A glutamate on a surface loop is the landmark of this site on the methylated-DNA--[protein]-cysteine S-methyltransferase of a Planctomycetaceae bacterium. Several residues of a 115-residue nanobody, the binder, gather around it. Every structure and outcome here is a computed prediction, plausible but untested by measurement.

Target sequence: MSVLTSHEPFLTELGWIVLQGTKRGVTDLTFGHETLEDAIEATRHWEAGEVDFAWYPKACRLLTKFAAGKRVELAGIPIDTQQMTPFQSRVIEQLRQIPFGSTRTYAELAQLSGSPGAARAVGTVMANNRIPLLLPCHRVVGSNGHLGGYSAPQGLDMKRRLLALEKSQDG

Starting nanobody: QVQLQESGGGLVQPGGSLRLSCAASGSVSDILNMGWYRQPPGKQREWVATITPLGRTSYADSVKGRFAISRDNAKNTVYLQMNDLKPEDTAVYYCNAKTDRRTSWGQGTQVTVSS

Predicted structure:
Amino acid sequence: MSVLTSHEPFLTELGWIVLQGTKRGVTDLTFGHETLEDAIEATRHWEAGEVDFAWYPKACRLLTKFAAGKRVELAGIPIDTQQMTPFQSRVIEQLRQIPFGSTRTYAELAQLSGSPGAARAVGTVMANNRIPLLLPCHRVVGSNGHLGGYSAPQGLDMKRRLLALEKSQDG
Amino acid sequence: QVQLQESGGGLVQPGGSLRLSCAASGSVSDILNMGWYRQPPGKQREWVATITPLGRTSYADSVKGRFAISRDNAKNTVYLQMNDLKPEDTAVYYCNAKTDRRTSWGQGTQVTVSS
Repeated sequence: MSVLTSHEPFLTELGWIVLQGTKRGVTDLTFGHETLEDAIEATRHWEAGEVDFAWYPKACRLLTKFAAGKRVELAGIPIDTQQMTPFQSRVIEQLRQIPFGSTRTYAELAQLSGSPGAARAVGTVMANNRIPLLLPCHRVVGSNGHLGGYSAPQGLDMKRRLLALEKSQDG
Repeated sequence: QVQLQESGGGLVQPGGSLRLSCAASGSVSDILNMGWYRQPPGKQREWVATITPLGRTSYADSVKGRFAISRDNAKNTVYLQMNDLKPEDTAVYYCNAKTDRRTSWGQGTQVTVSS
């Protein structure tokens, strides 16, 4: 049984970020908070504690660099997503493979996940993503320029910002 | 390793101003966030302000509007402009720098606000 613990908030160019996780990896990520107080309020029901997870310093470093617009590999940060159906697992696996600066449509992701025609169900997986940025749901978009949704505090404005951030480092 | 050297502390009257500086040397290319903390007499060290690599700032409520953090990345130096100083601002002020592997701390500089 892994102990769930939240980390102290840390400031990035994308605002304050808070991570929660276990020894195995990140279980929850919230970001986009303008103040420390907002970040604390958003996570008041998370399990506070002293954090000594080996992945935490790397996660903070890479997320800070990502927020500053650097092309970094966030997939190296371990995640702990043990409560997923086989469908959800396949979608998350494909989501994680979308490269920095690239996008996929909901329909494409459904097909890559072995469930052609399940675009709406893929959308539900994206809406319930507890680990944004590490599971890069901002890279999943609708057809013909429609963005779909995004659940960060700034909603679609944050999704546009993330896509623009990745485009400027188009490498 | 990053070494931090603070300067600019001193004795000042209430309402006065001071500017603290903290110069980083060593492995400075690894520096991400920089910040200031303070330790008032007999109390725990408390956060004052943080600045990110691209200049986003955040402040503790007790200093908002009176203190301004800035950084000069070319000089690897962070500053704390302290205005409208009050007796409760009396503390040892520490700068820090977060790098890839650790947080480095300066030795501290004393700020005393007294008539």

Numbering runs sequentially along each chain and follows no antibody scheme. The glutamate is target E13, and it forms hydrogen bonds with T52, the backbone of L54 and R56, all in the nanobody's CDR2 loop. Binder T50, T52 and S58 surround target L11, while framework residue W47 rests against target W16 and L36. Along a target helix, L32 of CDR1 meets target R61, T64 and K65, and D100 of CDR3 forms a salt bridge with that same lysine. Each design is made from the best one so far, called the baseline, which is initially the starting nanobody.

The predicted verdict on N33K with R56D is greatly reduced binding. In the baseline, binder N33 in CDR1 hydrogen-bonds to the backbone of target L11, and binder R56 lies against target E13 and G15, near the like charge of target R161. The variant has no reliable placement, so its contacts are unknown. An aspartate may be unwelcome so close to target E13.

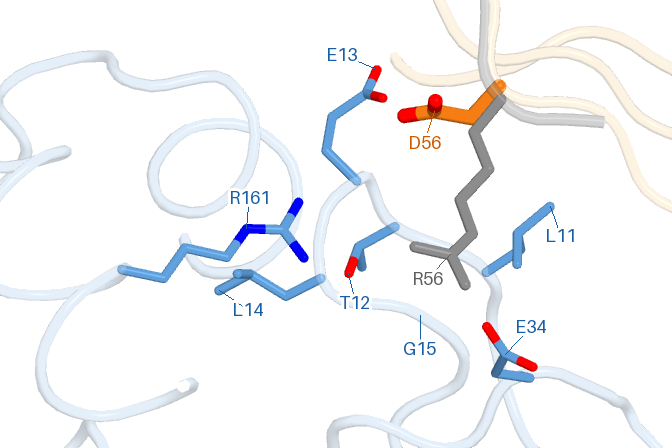
R56D overlaid on the baseline pose, with the old side chain gray, the new one orange and target residues, including E13, E34 and R161, blue. Here and below, any dashes link polar atoms that lie close in one sampled model; the discussion ignores those that don't recur across predictions.

Per the model, binding after N33S and G55S moves sharply downward from the baseline. Serine shortens the side chain that reaches target L11 and replaces a CDR2 glycine that only grazes target E13. No dependable complex emerges. Glycine allows backbone angles that other residues resist, so the loop's shape may be affected.

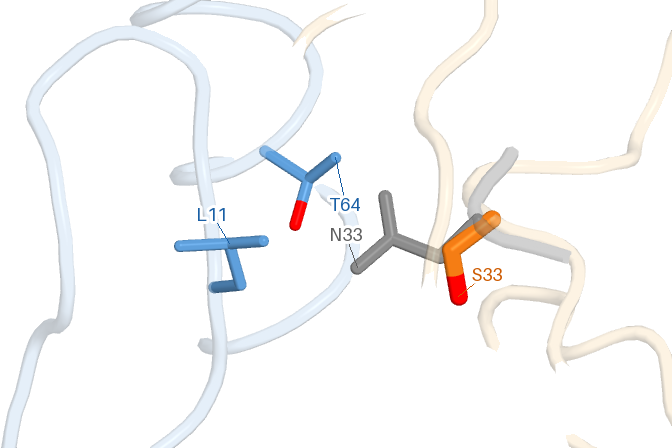
N33S overlaid on the baseline pose, beside target L11 and T64.

On the matter of L32D, P53Q and S58R, predicted binding suffers heavily. Originally, binder L32 leans on the target helix, P53 brushes target E13 and T64, and binder S58 sits against target L11 and W16. The model cannot place the variant with confidence. A charged arginine may suit those hydrophobic neighbours poorly, though the three mutations cannot be separated.

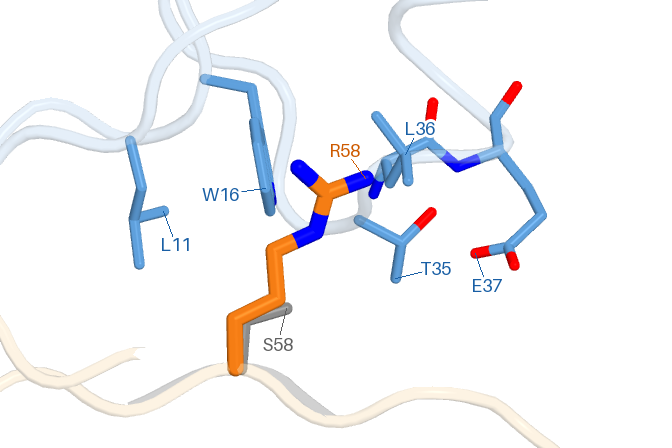
S58R superimposed on the baseline pose, near target L11, W16 and L36.

The affinity of the P53E, S58Y and D100T variant is estimated to be far lower than the baseline's. Threonine cannot keep the salt bridge to target K65, glutamate brings negative charge toward target E13, and tyrosine adds bulk beside target W16. Any of these could matter, but there is no trustworthy pose to decide among them.

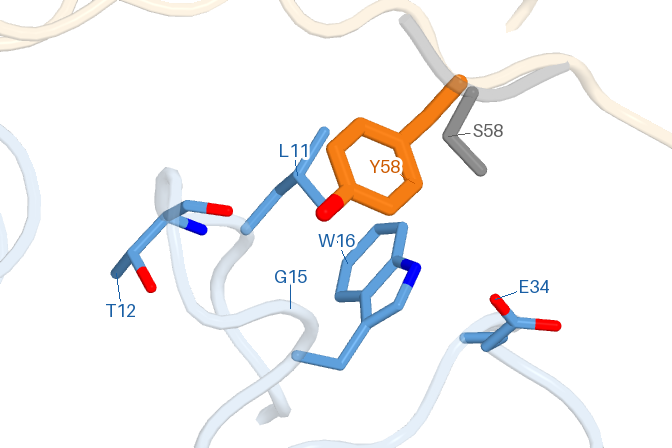
S58Y superimposed on the baseline pose, near target L11, G15, W16 and E34.

As a result of L32D, P53T and S58F, modelled affinity is neither appreciably gained nor lost, and the baseline stays. Binder D32 gives up the leucine's hold on the helix, and T53 only skims target E13. Binder F58 keeps target L11 but trades target W16 for G15 and E34. The pose shifts, costing binder T52 its packing against target L11 and T12, and binder R56 its packing against target E13. The new ring may offset these losses.

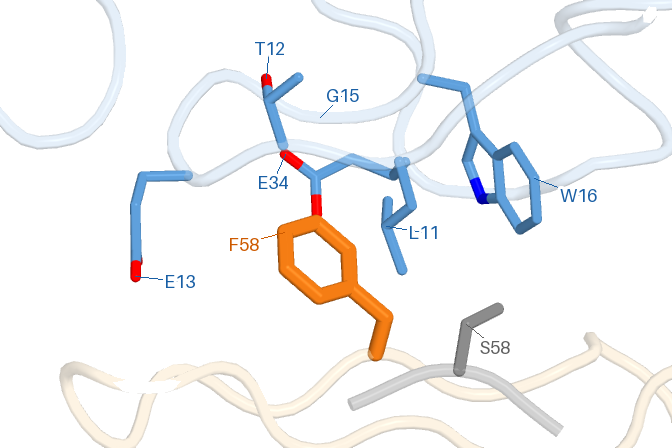
S58F among target L11, G15, W16 and E34.

A note on T52N, L54R and S58F: predicted binding goes down steeply, and no clear docking position remains. In the baseline, binder T52 fits against target L11 and T12 while hydrogen-bonding to E13, and binder L54 spans target E13 and A68. Since S58F is tolerated in the previous design, suspicion falls on the other two mutations, although its partners differ here.

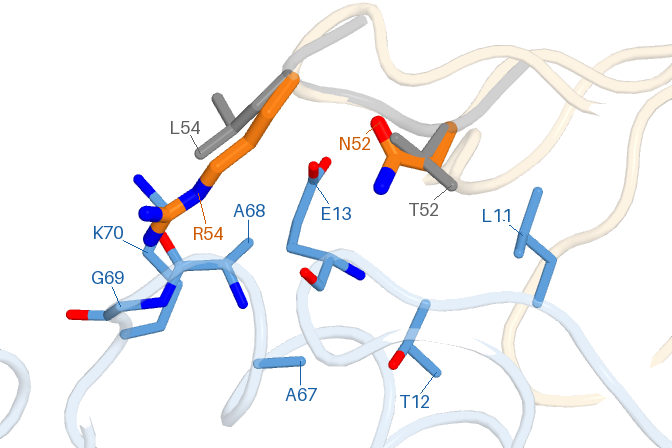
L54R and T52N laid onto the baseline pose, with target L11, T12, E13 and A68.

For L32K with N33S, the computed verdict is much weaker binding. Lysine replaces a leucine lying against target R61 and K65, where added positive charge could be repelled. Serine may also fill the space beside target L11 less well than asparagine. Both ideas remain inferences, because the variant's position is unresolved.

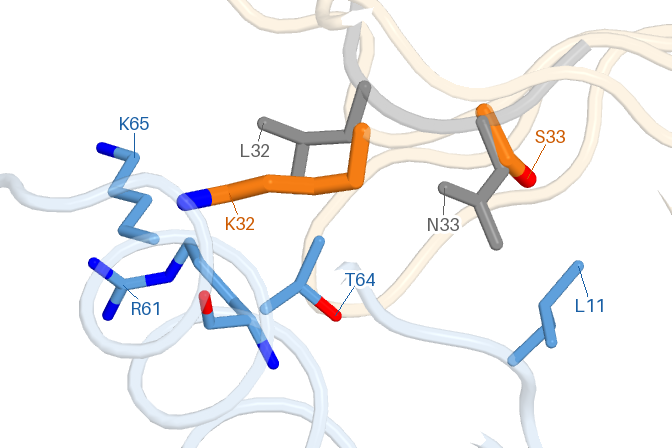
L32K and N33S laid onto the baseline pose, with target L11, R61, T64 and K65.

After L54K, G55Y and S58Y, the model puts binding far below the baseline. CDR2 exchanges the leucine touching target E13 and A68 for a charged residue, and takes on large rings where small residues adjoin target E13, L11 and W16. No convincing pose results, perhaps because the loop can no longer sit close to the target.

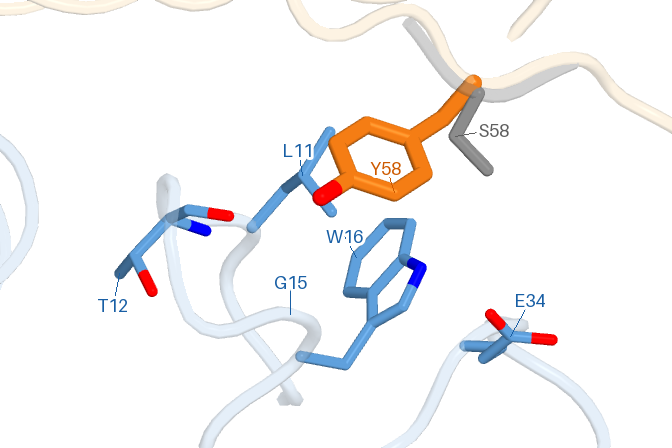
S58Y overlaid on the baseline pose, with target L11, T12, G15 and W16.

With P53F and L54W, predicted binding suffers badly. The original proline lightly touches target E13 and T64, and the leucine nestles against target E13 and A68. Both replacements are hydrophobic, yet the model finds no settled arrangement. Hydrophobicity alone seems insufficient here, and size or loop shape probably matters too.

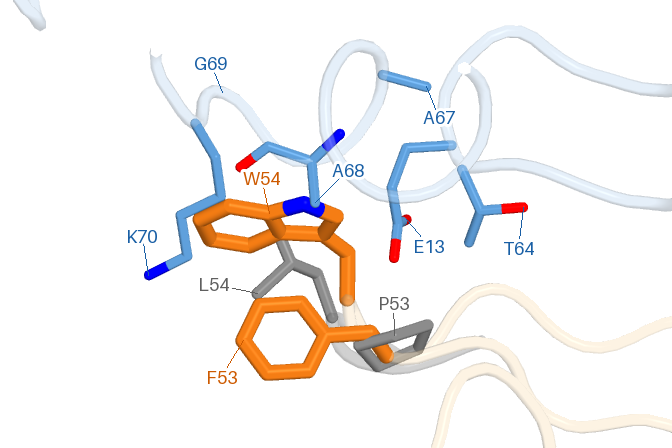
L54W and P53F overlaid on the baseline pose, near target E13, T64 and A68.

The design carrying T52H, L54Y and D100E has an estimated affinity far below the baseline's. Glutamate preserves the charge that pairs with target K65, whereas the two rings considerably enlarge the side chains around target E13. Crowding in CDR2 is a reasonable guess, but the pose is too uncertain to show it.

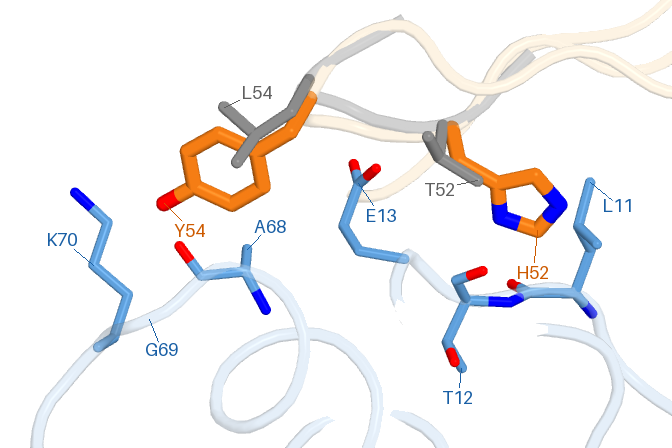
T52H and L54Y superimposed on the baseline pose, near target L11, T12, E13 and A68.

As a result of G55P and S58R, much of the predicted affinity is lost. Proline constrains the backbone where glycine skirts target E13, and arginine again replaces the small serine beside target L11 and W16. Either could unseat CDR2, and the model offers no reliable new contacts to inspect.

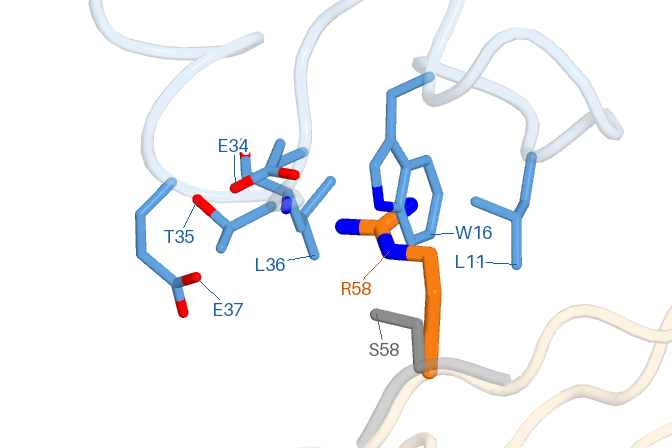
S58R laid onto the baseline pose, with target L11, W16, E34 and E37.

A note on R56K with R101D: predicted binding goes up, and this design becomes the baseline. Binder K56 gives up the arginine's hydrogen bond to the backbone of target E13, but lies against target L11, E13 and G15 and forms a salt bridge with target E34. The like-charge encounter with target R161 also disappears. Binder position 101, in CDR3, has no lasting contact before or after. The contacts therefore point to the lysine, although neither mutation is tested alone.

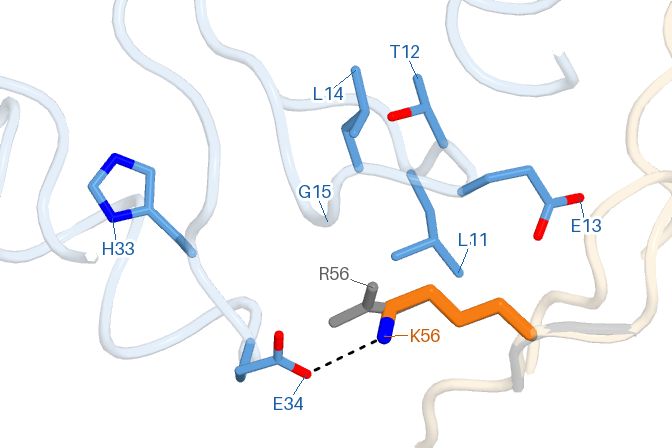
R56K among target L11, E13, G15 and E34.

The model's verdict on P53E, L54G and K98F is greatly reduced binding against the new baseline. Binder E53 gains a salt bridge with target K70, and F98 in CDR3 reaches target C60, R61 and T64, where the lysine had no stable contact. Binder G54 keeps its backbone hydrogen bond to target E13 but has no side chain to cover target E13 and A68. Packing also lapses between binder K56 and target G15, binder S58 and target L11, and binder D100 and target R61. These losses plausibly outweigh the gains, a reminder to read the whole interface.

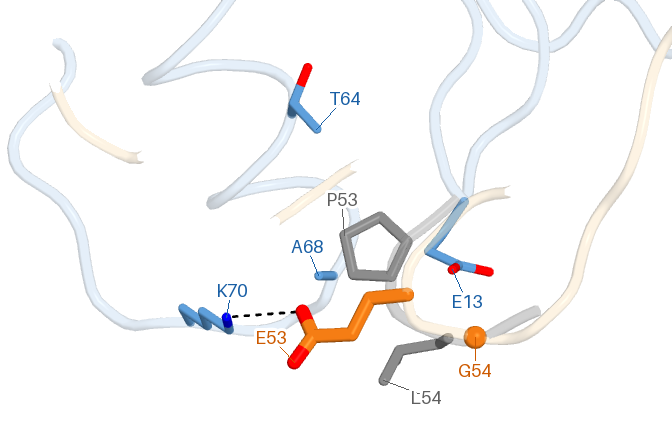
L54G and P53E beside target E13, T64, A68 and K70.

Per the model, T52Y, L54Q and T57S move binding a long way downward. Binder T57 has only a glancing contact with target L11, whereas binder T52 and L54 both grip target E13. The variant cannot be placed reliably. As before, replacing that threonine and leucine together seems the likelier source of trouble.

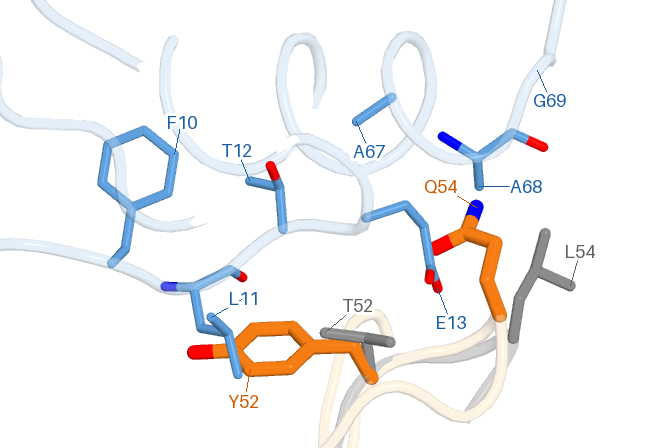
T52Y and L54Q overlaid on the baseline pose, with target L11, T12, E13 and A68.

On the matter of T50V, G55D and D100L, computed binding suffers severely. Valine removes a hydroxyl beside target L11, aspartate replaces the glycine near acidic target E13, and leucine removes a negative charge that, in this baseline, rests against target R61. The charge changes look unfavourable, but without a credible pose the cause stays open.

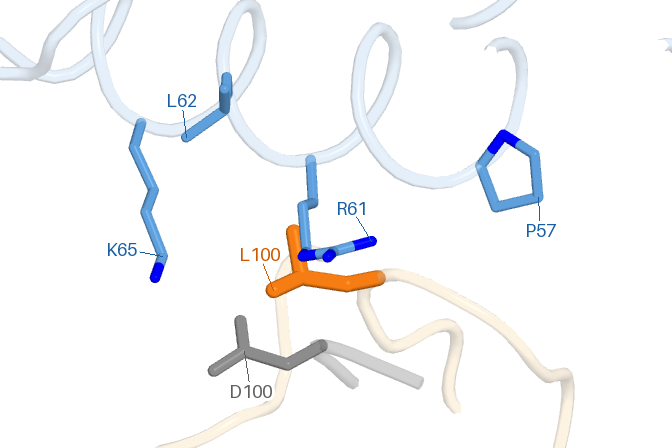
D100L superimposed on the baseline pose, near target P57, R61 and K65.

The affinity of the N33W, K98F and T103L variant is estimated to be higher than the baseline's, and all three mutations are kept. Binder W33 exchanges the hydrogen bond to target L11 for packing against target F10 and C60. Binder F98 settles against target P57, C60 and R61, while binder position 103 in CDR3 still makes no steady contact. Elsewhere, binder D30 gains a salt bridge with target K65, and binder D101 takes over from D100 against target R61. The two rings probably help by covering adjoining nonpolar surface, though their separate contributions are unknown.

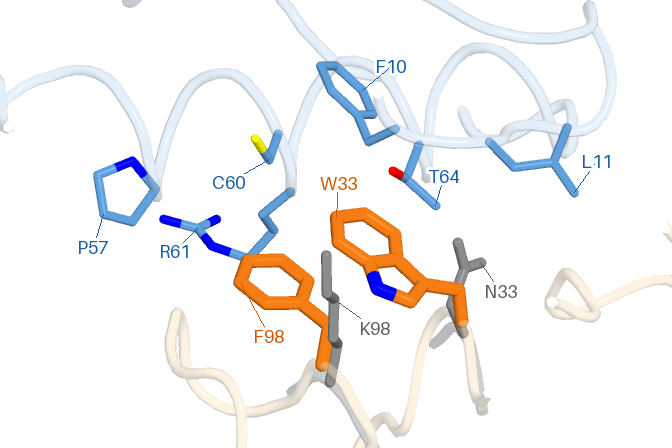
N33W and K98F among target F10, P57, C60 and R61.

This design is the best overall. It carries N33W, R56K, K98F, R101D and T103L, has a confidently modelled interface, and is predicted to bind far better than the starting nanobody.

Final nanobody: QVQLQESGGGLVQPGGSLRLSCAASGSVSDILWMGWYRQPPGKQREWVATITPLGKTSYADSVKGRFAISRDNAKNTVYLQMNDLKPEDTAVYYCNAFTDDRLSWGQGTQVTVSS

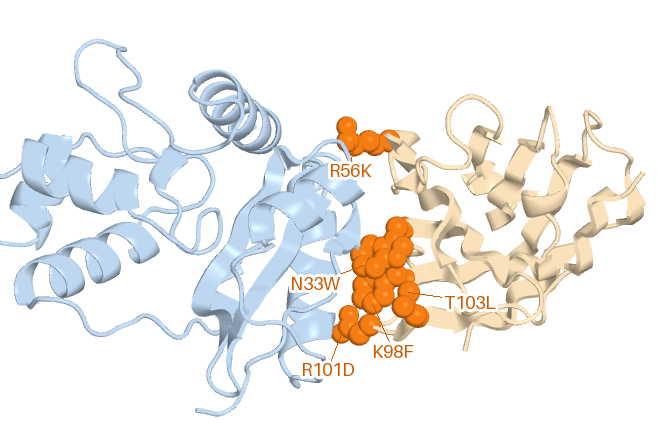
The whole final complex, with the target pale blue, the binder pale orange and the side chains that differ from the start as orange spheres.

The predictions favour a binder that preserves the fit of CDR2 around target L11 and E13. That means a compact hydrogen-bonding threonine at binder position 52, a leucine at 54 and a glycine at 55, supported by T50 and framework W47. Serine at binder position 58 packs against and hydrogen-bonds to target W16, although phenylalanine is tolerated in one combination.

Around that core, the model favours aromatic side chains at binder positions 33 and 98, covering target F10, P57 and C60, with binder L32 against the helix. It also favours complementary charges: binder K56 with target E34, binder D30 with target K65, and binder D101 with target R61, all salt bridges in the final complex.

The predictions argue against replacing binder T52, L54 or G55, and against arginine or tyrosine at 58, aspartate at 56, or serine or lysine at 33. Every design that replaces binder D100 also fares poorly. Because all these mutations arrive in groups, they are cautions about combinations, and the effect of each single substitution remains an inference.